Side-chain edits in a nanobody against an RWD domain-containing protein

The target was the RWD domain-containing protein of Hymenolepis diminuta.

Target sequence: MSLLEFEMVGIKSAIESEDQMQYEYVDDTSSQFVIQRVFARPVTYIFHIPSNYPREIPTFQYIGEEARLVNSVNAFPDTDRTLTRLFLRVIFLDYLRYNIPFPDCFMAIDPIFYLYLQNQYESSTE

Starting nanobody, numbered sequentially along the chain: DVQLQASGGGSVQAGGSLRLSCVASQNVTSFFSMGWYRQVPGSQRERVALILPVLIYYAGSVEGRFTISRDNAKNSIYLQMNNLKPEDSAVYYCRASSKKDYWGQGTQVTVSS

Co-folded model of the target and the binder:
């Protein structure tokens, strides 16, 4: 099982347990993992997975209610080199923005990275 | 409970065209994704085309020949199939998805050489 296959099992399982999210995964020349979350104003995330992943890291874009793409340029630290960590950071920040508790199903994917995100974003807002 | 009704299949000569239709029992805008899949007996169902809010996907074997579209007023999606080949012969199923997958009954497409 490739790294990507392993990561997709965990992420898909977590999204399937979260009532507010749904996804499509398109495996082609370069894979696209498309996720919609529906609370507040619906948002669609598109994670672009290069064909040579993990040699090249994934990127993401999102589209809000007005259907505008927001390019995610290298806005995250190099420590987020995996699809799993990129996904967790993006979703963590989204939930934090709306003051919605981060779901246990996502926390369980990488509890150590969750603690890192908590320390990076929540403890520094004092 | 969602019902999907696929239609428009038939027999055509190679190079011909067909248009498949899939009518949903509720607003198609309520689904995150809709699409067409096909299956030849003894094989797994394969994805042919998907339509999402900002993304249209086609399998490489049909790109340039098939076009998926959606008509919200008629609660329908369509698959326009041009330049058909014998390899396109299959039962075509429409799919709609949100938290659950919903499948139509399928419509047979037969392309003769």
């Amino acid at each position: 099982m490739s790294l990507l296959e392993f990561e997709m099992v965990g992420i898909k399982s977590a999204i399937e347990s979260e009532d507010q999210m749904q996804y499509e995964y398109v495996d082609d020349t370069s894979s696209q993992f498309v996720i919609q979350r529906v609370f507040a104003r619906p948002v669609t995330y598109i994670f672009h997975i290069p064909s040579n992943y993990p040699r090249e890291i994934p990127t993401f874009q999102y589209i809000g209610e007005e259907a505008r793409l927001v390019n995610s340029v290298n806005a995250f630290p190099d420590t987020d080199r995996t699809l799993t960590r990129l996904f967790l950071r993006v979703i963590f920040l989204d939930y934090l923005r709306y003051n919605i508790p981060f779901p246990d199903c996502f926390m369980a994917i990488d509890p150590i990275f969750y603690l890192y995100l908590q320390n990076q974003y929540e403890s520094s807002t004092e | 409970d969602v019902q999907l009704q696929a239609s428009g299949g038939g027999s055509v000569q190679a190079g011909g065209s067909l248009r498949l239709s899939c009518v949903a029992s509720q607003n198609v805008t309520s689904f995150f994704s809709m699409g067409w899949y096909r299956q030849v007996p003894g094989s797994q169902r394969e994805r042919v085309a998907l339509i999402l809010p900002v993304l249209i996907y086609y399998a490489g074997s049909v790109e340039g020949r098939f076009t998926i579209s959606r008509d919200n007023a008629k609660n329908s999606i369509y698959l326009q199939m041009n330049n058909l080949k014998p390899e396109d012969s299959a039962v075509y199923y429409c799919r709609a998805s949100s938290k659950k997958d919903y499948w139509g009954q399928g419509t047979q497409v037969t392309v003769s050489s």

All structures and changes in binding described here were predicted by computation, not measured.

The first candidate had valine in place of the nanobody's Leu52, which lay against target Glu24 and Val34, and glutamate in place of Ser98, which grazed target Gln22. It ranked better than the start and became the current lead. Val52 kept the leucine's contacts and Glu98 hydrogen-bonded to Gln22, although the nanobody's Lys99 lost a bond to the backbone of target Ile15. The new bond may have helped, but neither edit was tested alone.

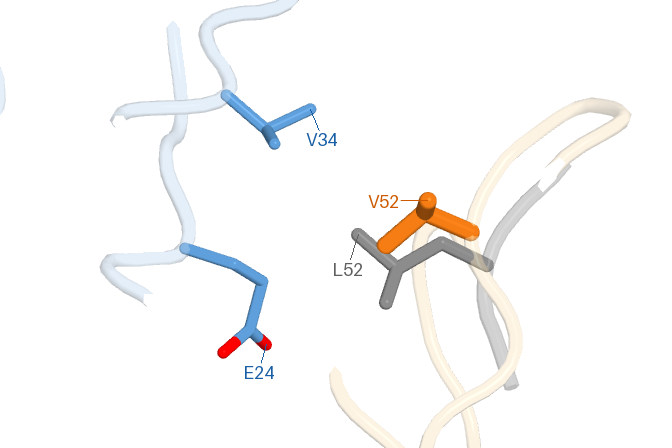
Valine in place of Leu52 beside target Glu24 and Val34, with the old side chain gray, the new one orange and target residues blue. Throughout, dashed lines are the polar contacts of just the one model drawn; only those that persist from model to model count as bonds in the text.

Next came threonine in place of Phe32, a CDR1 residue resting across target Gln22, Tyr23, Glu24 and Gln36. The candidate ranked far worse, and no reliable binding position was found. Threonine was probably too small to cover this stretch of strand.

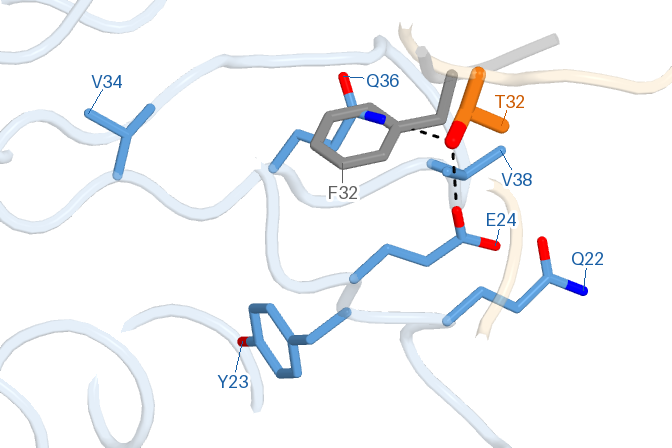
Threonine in place of Phe32, with target Gln22, Tyr23, Glu24 and Gln36.

Aspartate in place of Phe32 was then paired with isoleucine in place of Leu50, which also touched target Glu24. The modelled interface deteriorated sharply, leaving the nanobody's placement uncertain. Exchanging a ring for a negative charge near Glu24 was a plausible cause, though the isoleucine may have contributed.

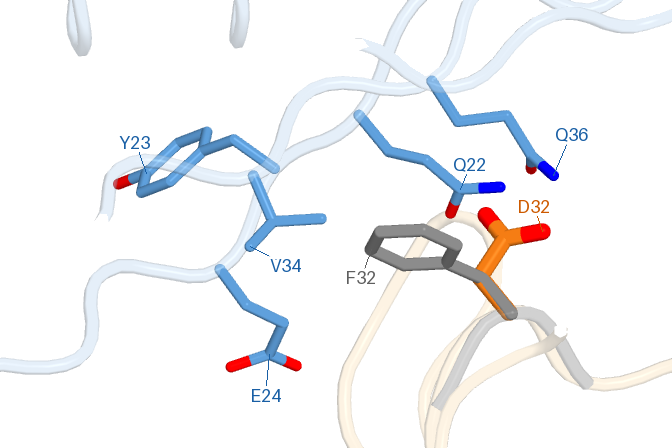
Aspartate in place of Phe32, overlaid on the earlier pose near target Gln22, Tyr23 and Glu24.

Glycine in place of Ser33 removed a side chain that sat against target Glu24 and hydrogen-bonded to it. This ranked far worse. Gly33 hardly reached Glu24, and the nanobody's Glu98 lost its bond to target Gln22. The serine hydroxyl appeared to be an important partner for the target's carboxylate.

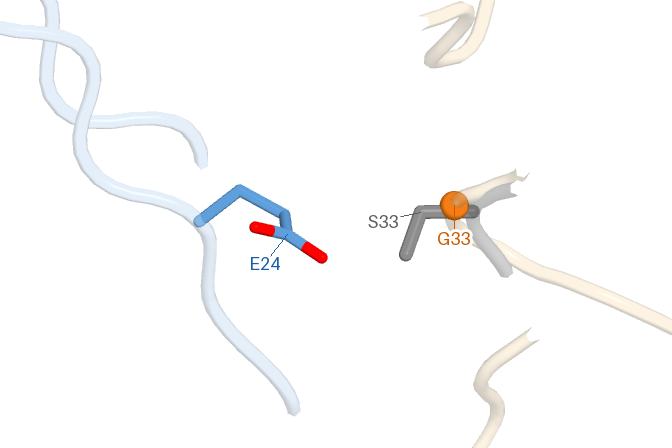
Glycine in place of Ser33, with target Glu24.

In CDR3, one candidate combined histidine in place of Arg95, which formed a salt bridge with target Glu24, and alanine in place of Ser97, which brushed target Gln22 and Glu24. It ranked far below the current lead and could not be placed with confidence. Histidine, shorter and mostly neutral, probably could not replace the salt bridge, but its effect was not separated from the alanine's.

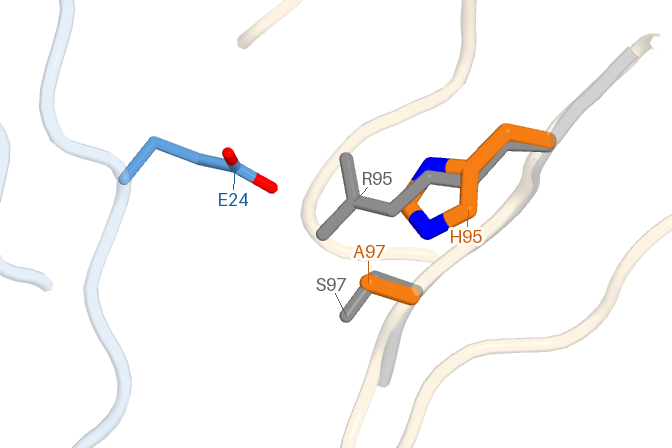
Histidine in place of Arg95 and alanine in place of Ser97, overlaid on the earlier pose near target Glu24.

Arginine in place of Glu98 reversed the charge of the side chain bonded to target Gln22. The ranking was essentially unchanged, and the current lead was kept. Arg98 only skimmed Gln22, while the nanobody's Lys99 regained its bond to the backbone of target Ile15. One bond may have offset the other, and a negative charge did not seem necessary here.

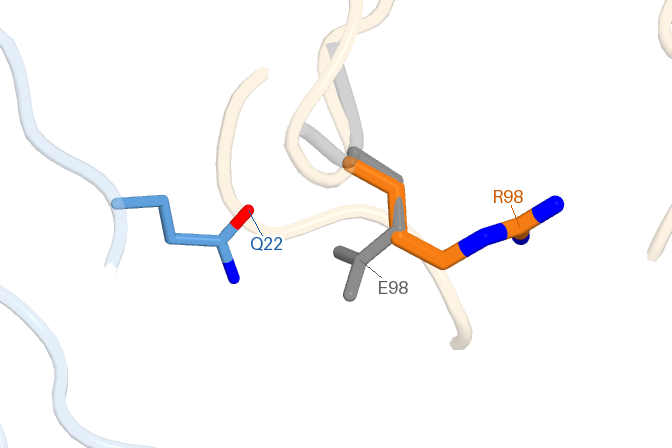
Arginine in place of Glu98, with target Gln22.

Tyr57 of CDR2 lay against target Val26, Gln32 and Val34 and hydrogen-bonded to Gln32. With aspartate in its place, the candidate ranked far worse and had no dependable docking position. A short, charged side chain was probably a poor cover for the valines, and nearby target Asp28 may have repelled it.

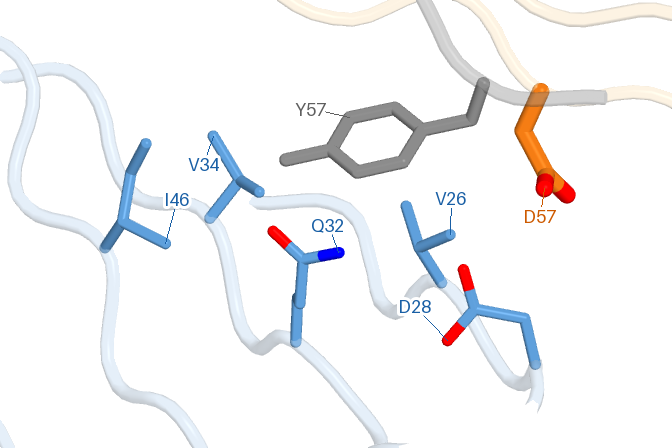
Aspartate in place of Tyr57, with target Val26, Asp28, Gln32 and Val34.

Threonine in place of Ser33 added a methyl group beside the hydroxyl that bonded to target Glu24. The modelled interface deteriorated greatly. Thr33 still touched Glu24 but made no hydrogen bond, and the nanobody's Arg47 lost its bond to the backbone of target Tyr25. Taken with the glycine result, this suggested that the site needed a hydroxyl in a precise orientation, which branching disturbed.

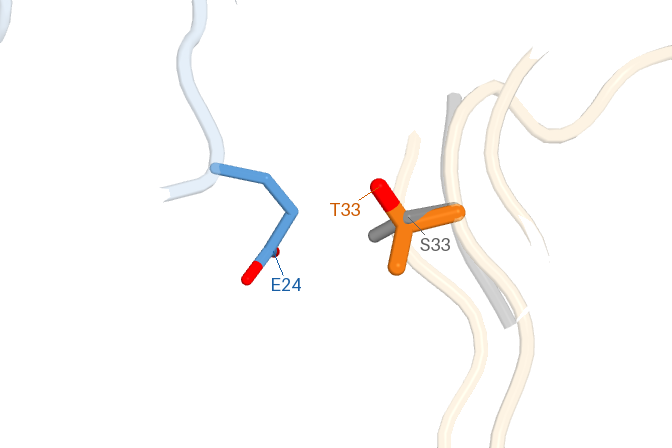
Threonine in place of Ser33, with target Glu24.

Leucine in place of Phe32 put an aliphatic side chain where the ring had met target Gln22, Tyr23, Glu24 and Gln36. This candidate ranked worse, although Leu32 reached the same residues. Elsewhere in the nanobody, Pro53 gained contact with target Thr44 and Lys99 bonded to the Ile15 backbone, while Glu98 lost its bond to Gln22. Hydrophobic bulk seemed to substitute only partly for a flat ring.

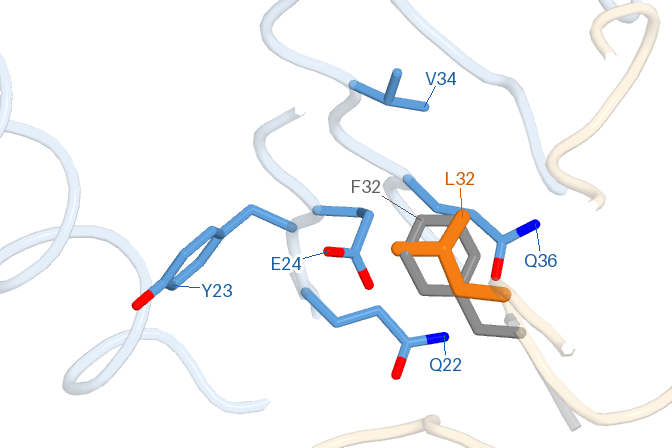
Leucine in place of Phe32, with target Gln22, Tyr23, Glu24 and Gln36.

Lysine in place of Ser97 lengthened a side chain that had made only slight contact with target Gln22 and Glu24. The modelled interface improved, and this candidate became the current lead. Lys97 hydrogen-bonded to the backbone of target Tyr23. Its reach probably allowed a bond that serine could not make, and its positive charge may have suited this acidic surface.

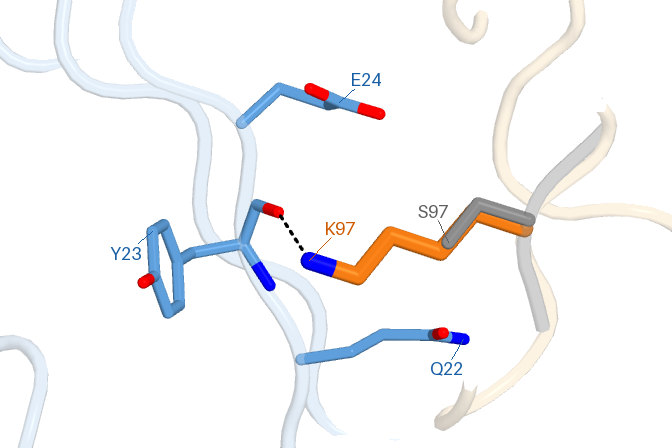
Lysine in place of Ser97, with target Gln22, Tyr23 and Glu24.

The next edit was histidine in place of Leu50, whose side chain rested against target Glu24. It ranked worse. His50 made only glancing contact with Glu24 and Val26, suggesting that the rigid, polar ring filled this space less well than leucine.

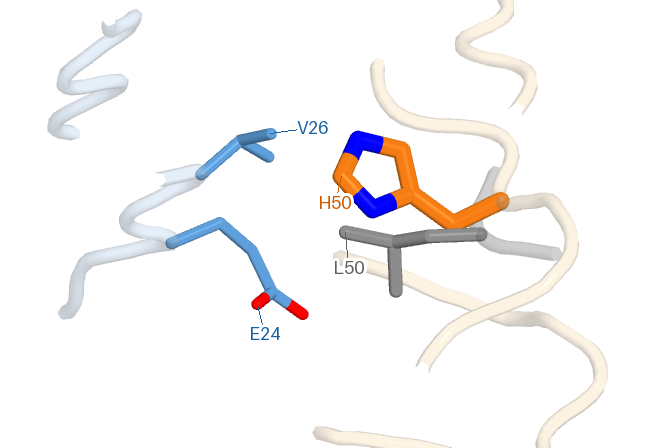
Histidine in place of Leu50, with target Glu24 and Val26.

Methionine in place of Leu50 and threonine in place of Arg95 together altered the leucine contact and the salt bridge at target Glu24. The pair ranked far worse. Met50 still touched Glu24, but Thr95 made no stable target contact. Around Glu24, the nanobody's Arg47 formed a substitute salt bridge, Lys97 made contact, and Asp101 brought a like charge close. Val52 also lost target Val34, and Tyr57 lost target Gln32. Removing the arginine probably drove this rearrangement, although it was not tested alone.

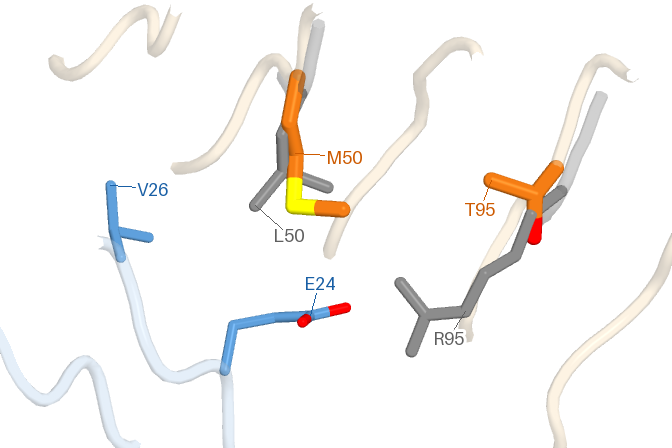
Methionine in place of Leu50 and threonine in place of Arg95, with target Glu24 and Val26.

Another candidate carried tyrosine in place of Phe32, which in the current lead covered target Gln22, Tyr23, Glu24, Val34 and Gln36, and phenylalanine in place of Tyr58, which grazed target Asp28. The modelled interface deteriorated severely, with no trustworthy arrangement of the two proteins. A hydroxyl added to the closely fitted ring at position 32 may have lacked room, but the edit at 58 could not be excluded.

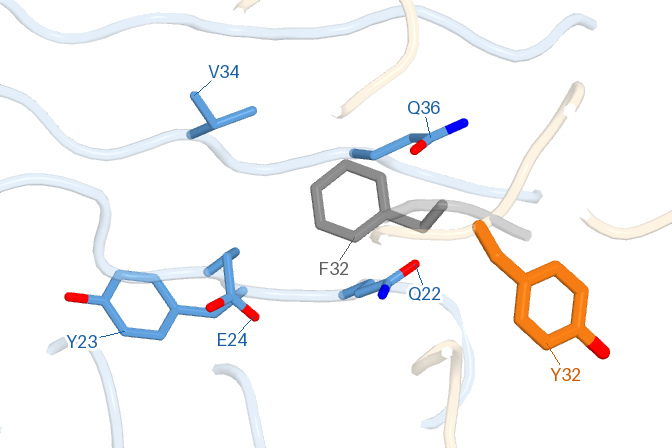
Tyrosine in place of Phe32, with target Gln22, Tyr23, Glu24, Val34 and Gln36.

Lys99 of CDR3 bonded to the backbones of target Glu18 and Met21, lay against Asp19, and used its own backbone to bond to Gln22. Glutamate in its place ranked far worse, and the complex could not be modelled reliably. A carboxylate cannot donate hydrogen bonds to backbone carbonyls, and this acidic target loop probably repelled it.

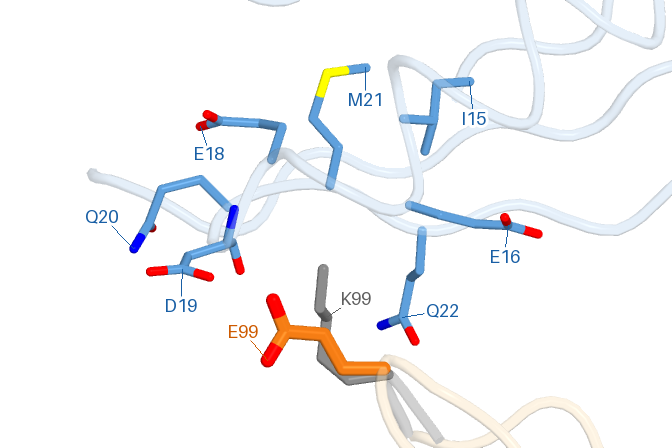
Glutamate in place of Lys99, overlaid on the earlier pose near target Glu18, Asp19, Met21 and Gln22.

Valine in place of Glu98 replaced a hydrogen-bonding partner of target Gln22 with a short, nonpolar side chain. The candidate ranked worse, and Val98 scarcely touched Gln22. Since arginine had been tolerated without that bond, the position may have favored long, polar side chains more generally.

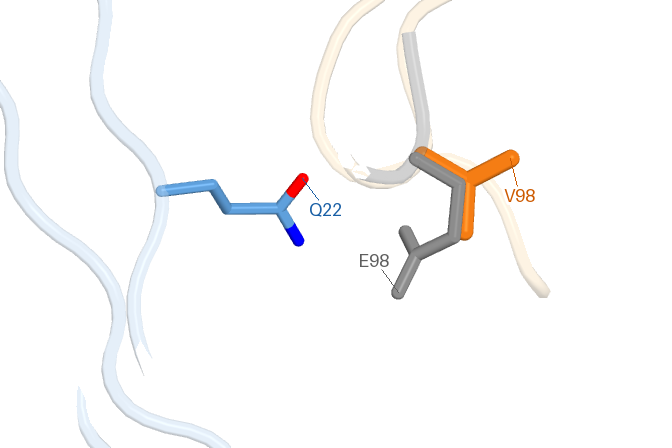
Valine in place of Glu98, with target Gln22.

In CDR2, valine in place of Pro53 changed a residue in only marginal contact with target Gln36, Thr44 and Ile63. It ranked better and was carried forward as the current lead. Val53 settled against Thr44, while the nanobody's Arg47 lost its bond to the target Tyr25 backbone and Val54 lost contact with Ile63. Closer packing, or a loop freed from proline's constraint, may have outweighed those losses.

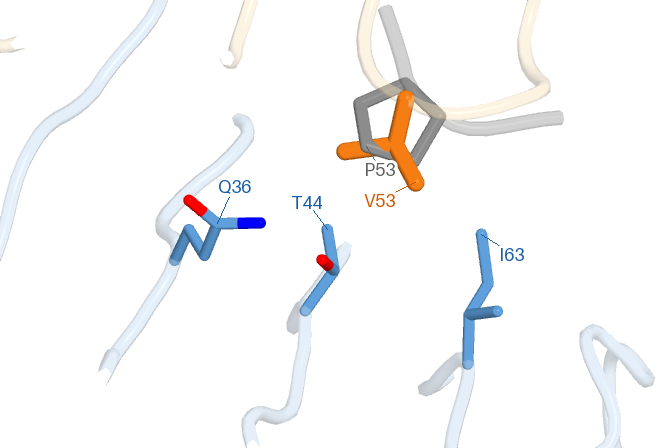
Valine in place of Pro53, with target Gln36, Thr44 and Ile63.

Tryptophan in place of Tyr57 enlarged the ring that lay against target Val26 and bonded to Gln32. The modelled interface deteriorated. Trp57 touched Val26 and Asp28 but no longer engaged Gln32. The nanobody's Arg47 regained its bond to the Tyr25 backbone while losing a salt bridge with target Asp28. The larger ring apparently could not reproduce tyrosine's combination of fit and hydrogen bonding.

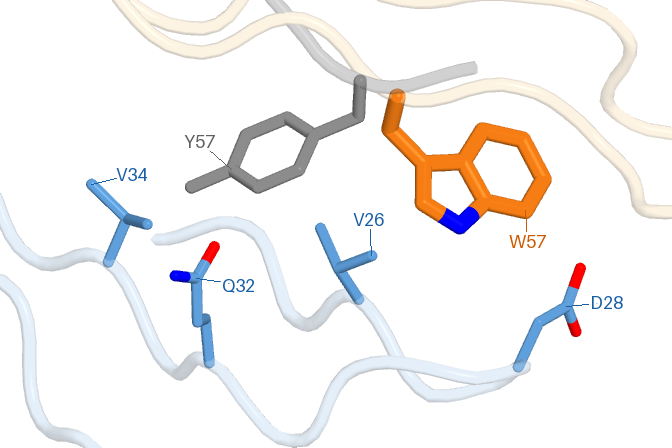
Tryptophan in place of Tyr57, with target Val26, Asp28 and Gln32.

Serine in place of Phe32 was combined with lysine in place of Tyr57, removing the rings that covered the target around Glu24 and at Val26 and Gln32. This candidate ranked far worse, and its binding position was unresolved. Both positions had been sensitive to single edits, so either loss may have been enough.

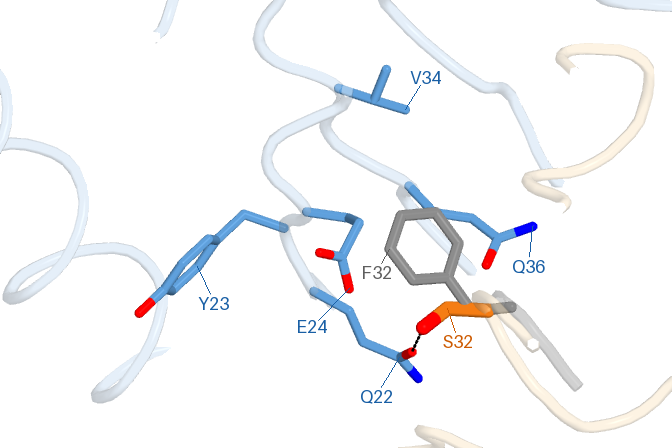
Serine in place of Phe32, with target Gln22, Tyr23, Glu24, Val34 and Gln36.

The best design overall carried valine in place of Leu52, valine in place of Pro53, lysine in place of Ser97 and glutamate in place of Ser98. It ranked far better than the starting nanobody, and its interface was predicted with confidence.

Final sequence: DVQLQASGGGSVQAGGSLRLSCVASQNVTSFFSMGWYRQVPGSQRERVALIVVVLIYYAGSVEGRFTISRDNAKNSIYLQMNNLKPEDSAVYYCRAKEKKDYWGQGTQVTVSS

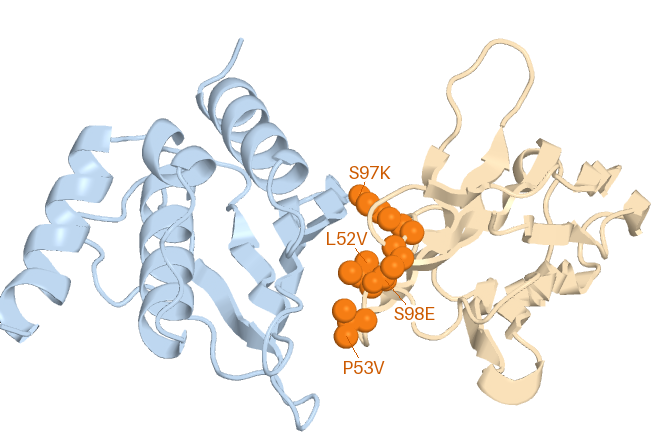
The final complex, with the target pale blue, the nanobody pale orange and the side chains that differ from the start as orange spheres.

The predictions favored a binder built around target Glu24 and the strand that carries it. On the nanobody, this meant phenylalanine at 32 to cover the strand, serine at 33 to hydrogen-bond to Glu24, leucine at 50 beside it and, judging from paired edits, arginine at 95 to meet its charge. Lysines at 97 and 99 suited the target's exposed backbone, with a long, polar residue between them. In CDR2, valines at 52 and 53 fitted against target Val34 and Thr44, and tyrosine at 57 supplied both a ring for Val26 and a hydrogen bond for Gln32. The predictions disfavored replacing the rings at 32 or 57, removing or branching the side chain at 33, and placing acidic residues at 57 or 99, close to the target's own negative charges.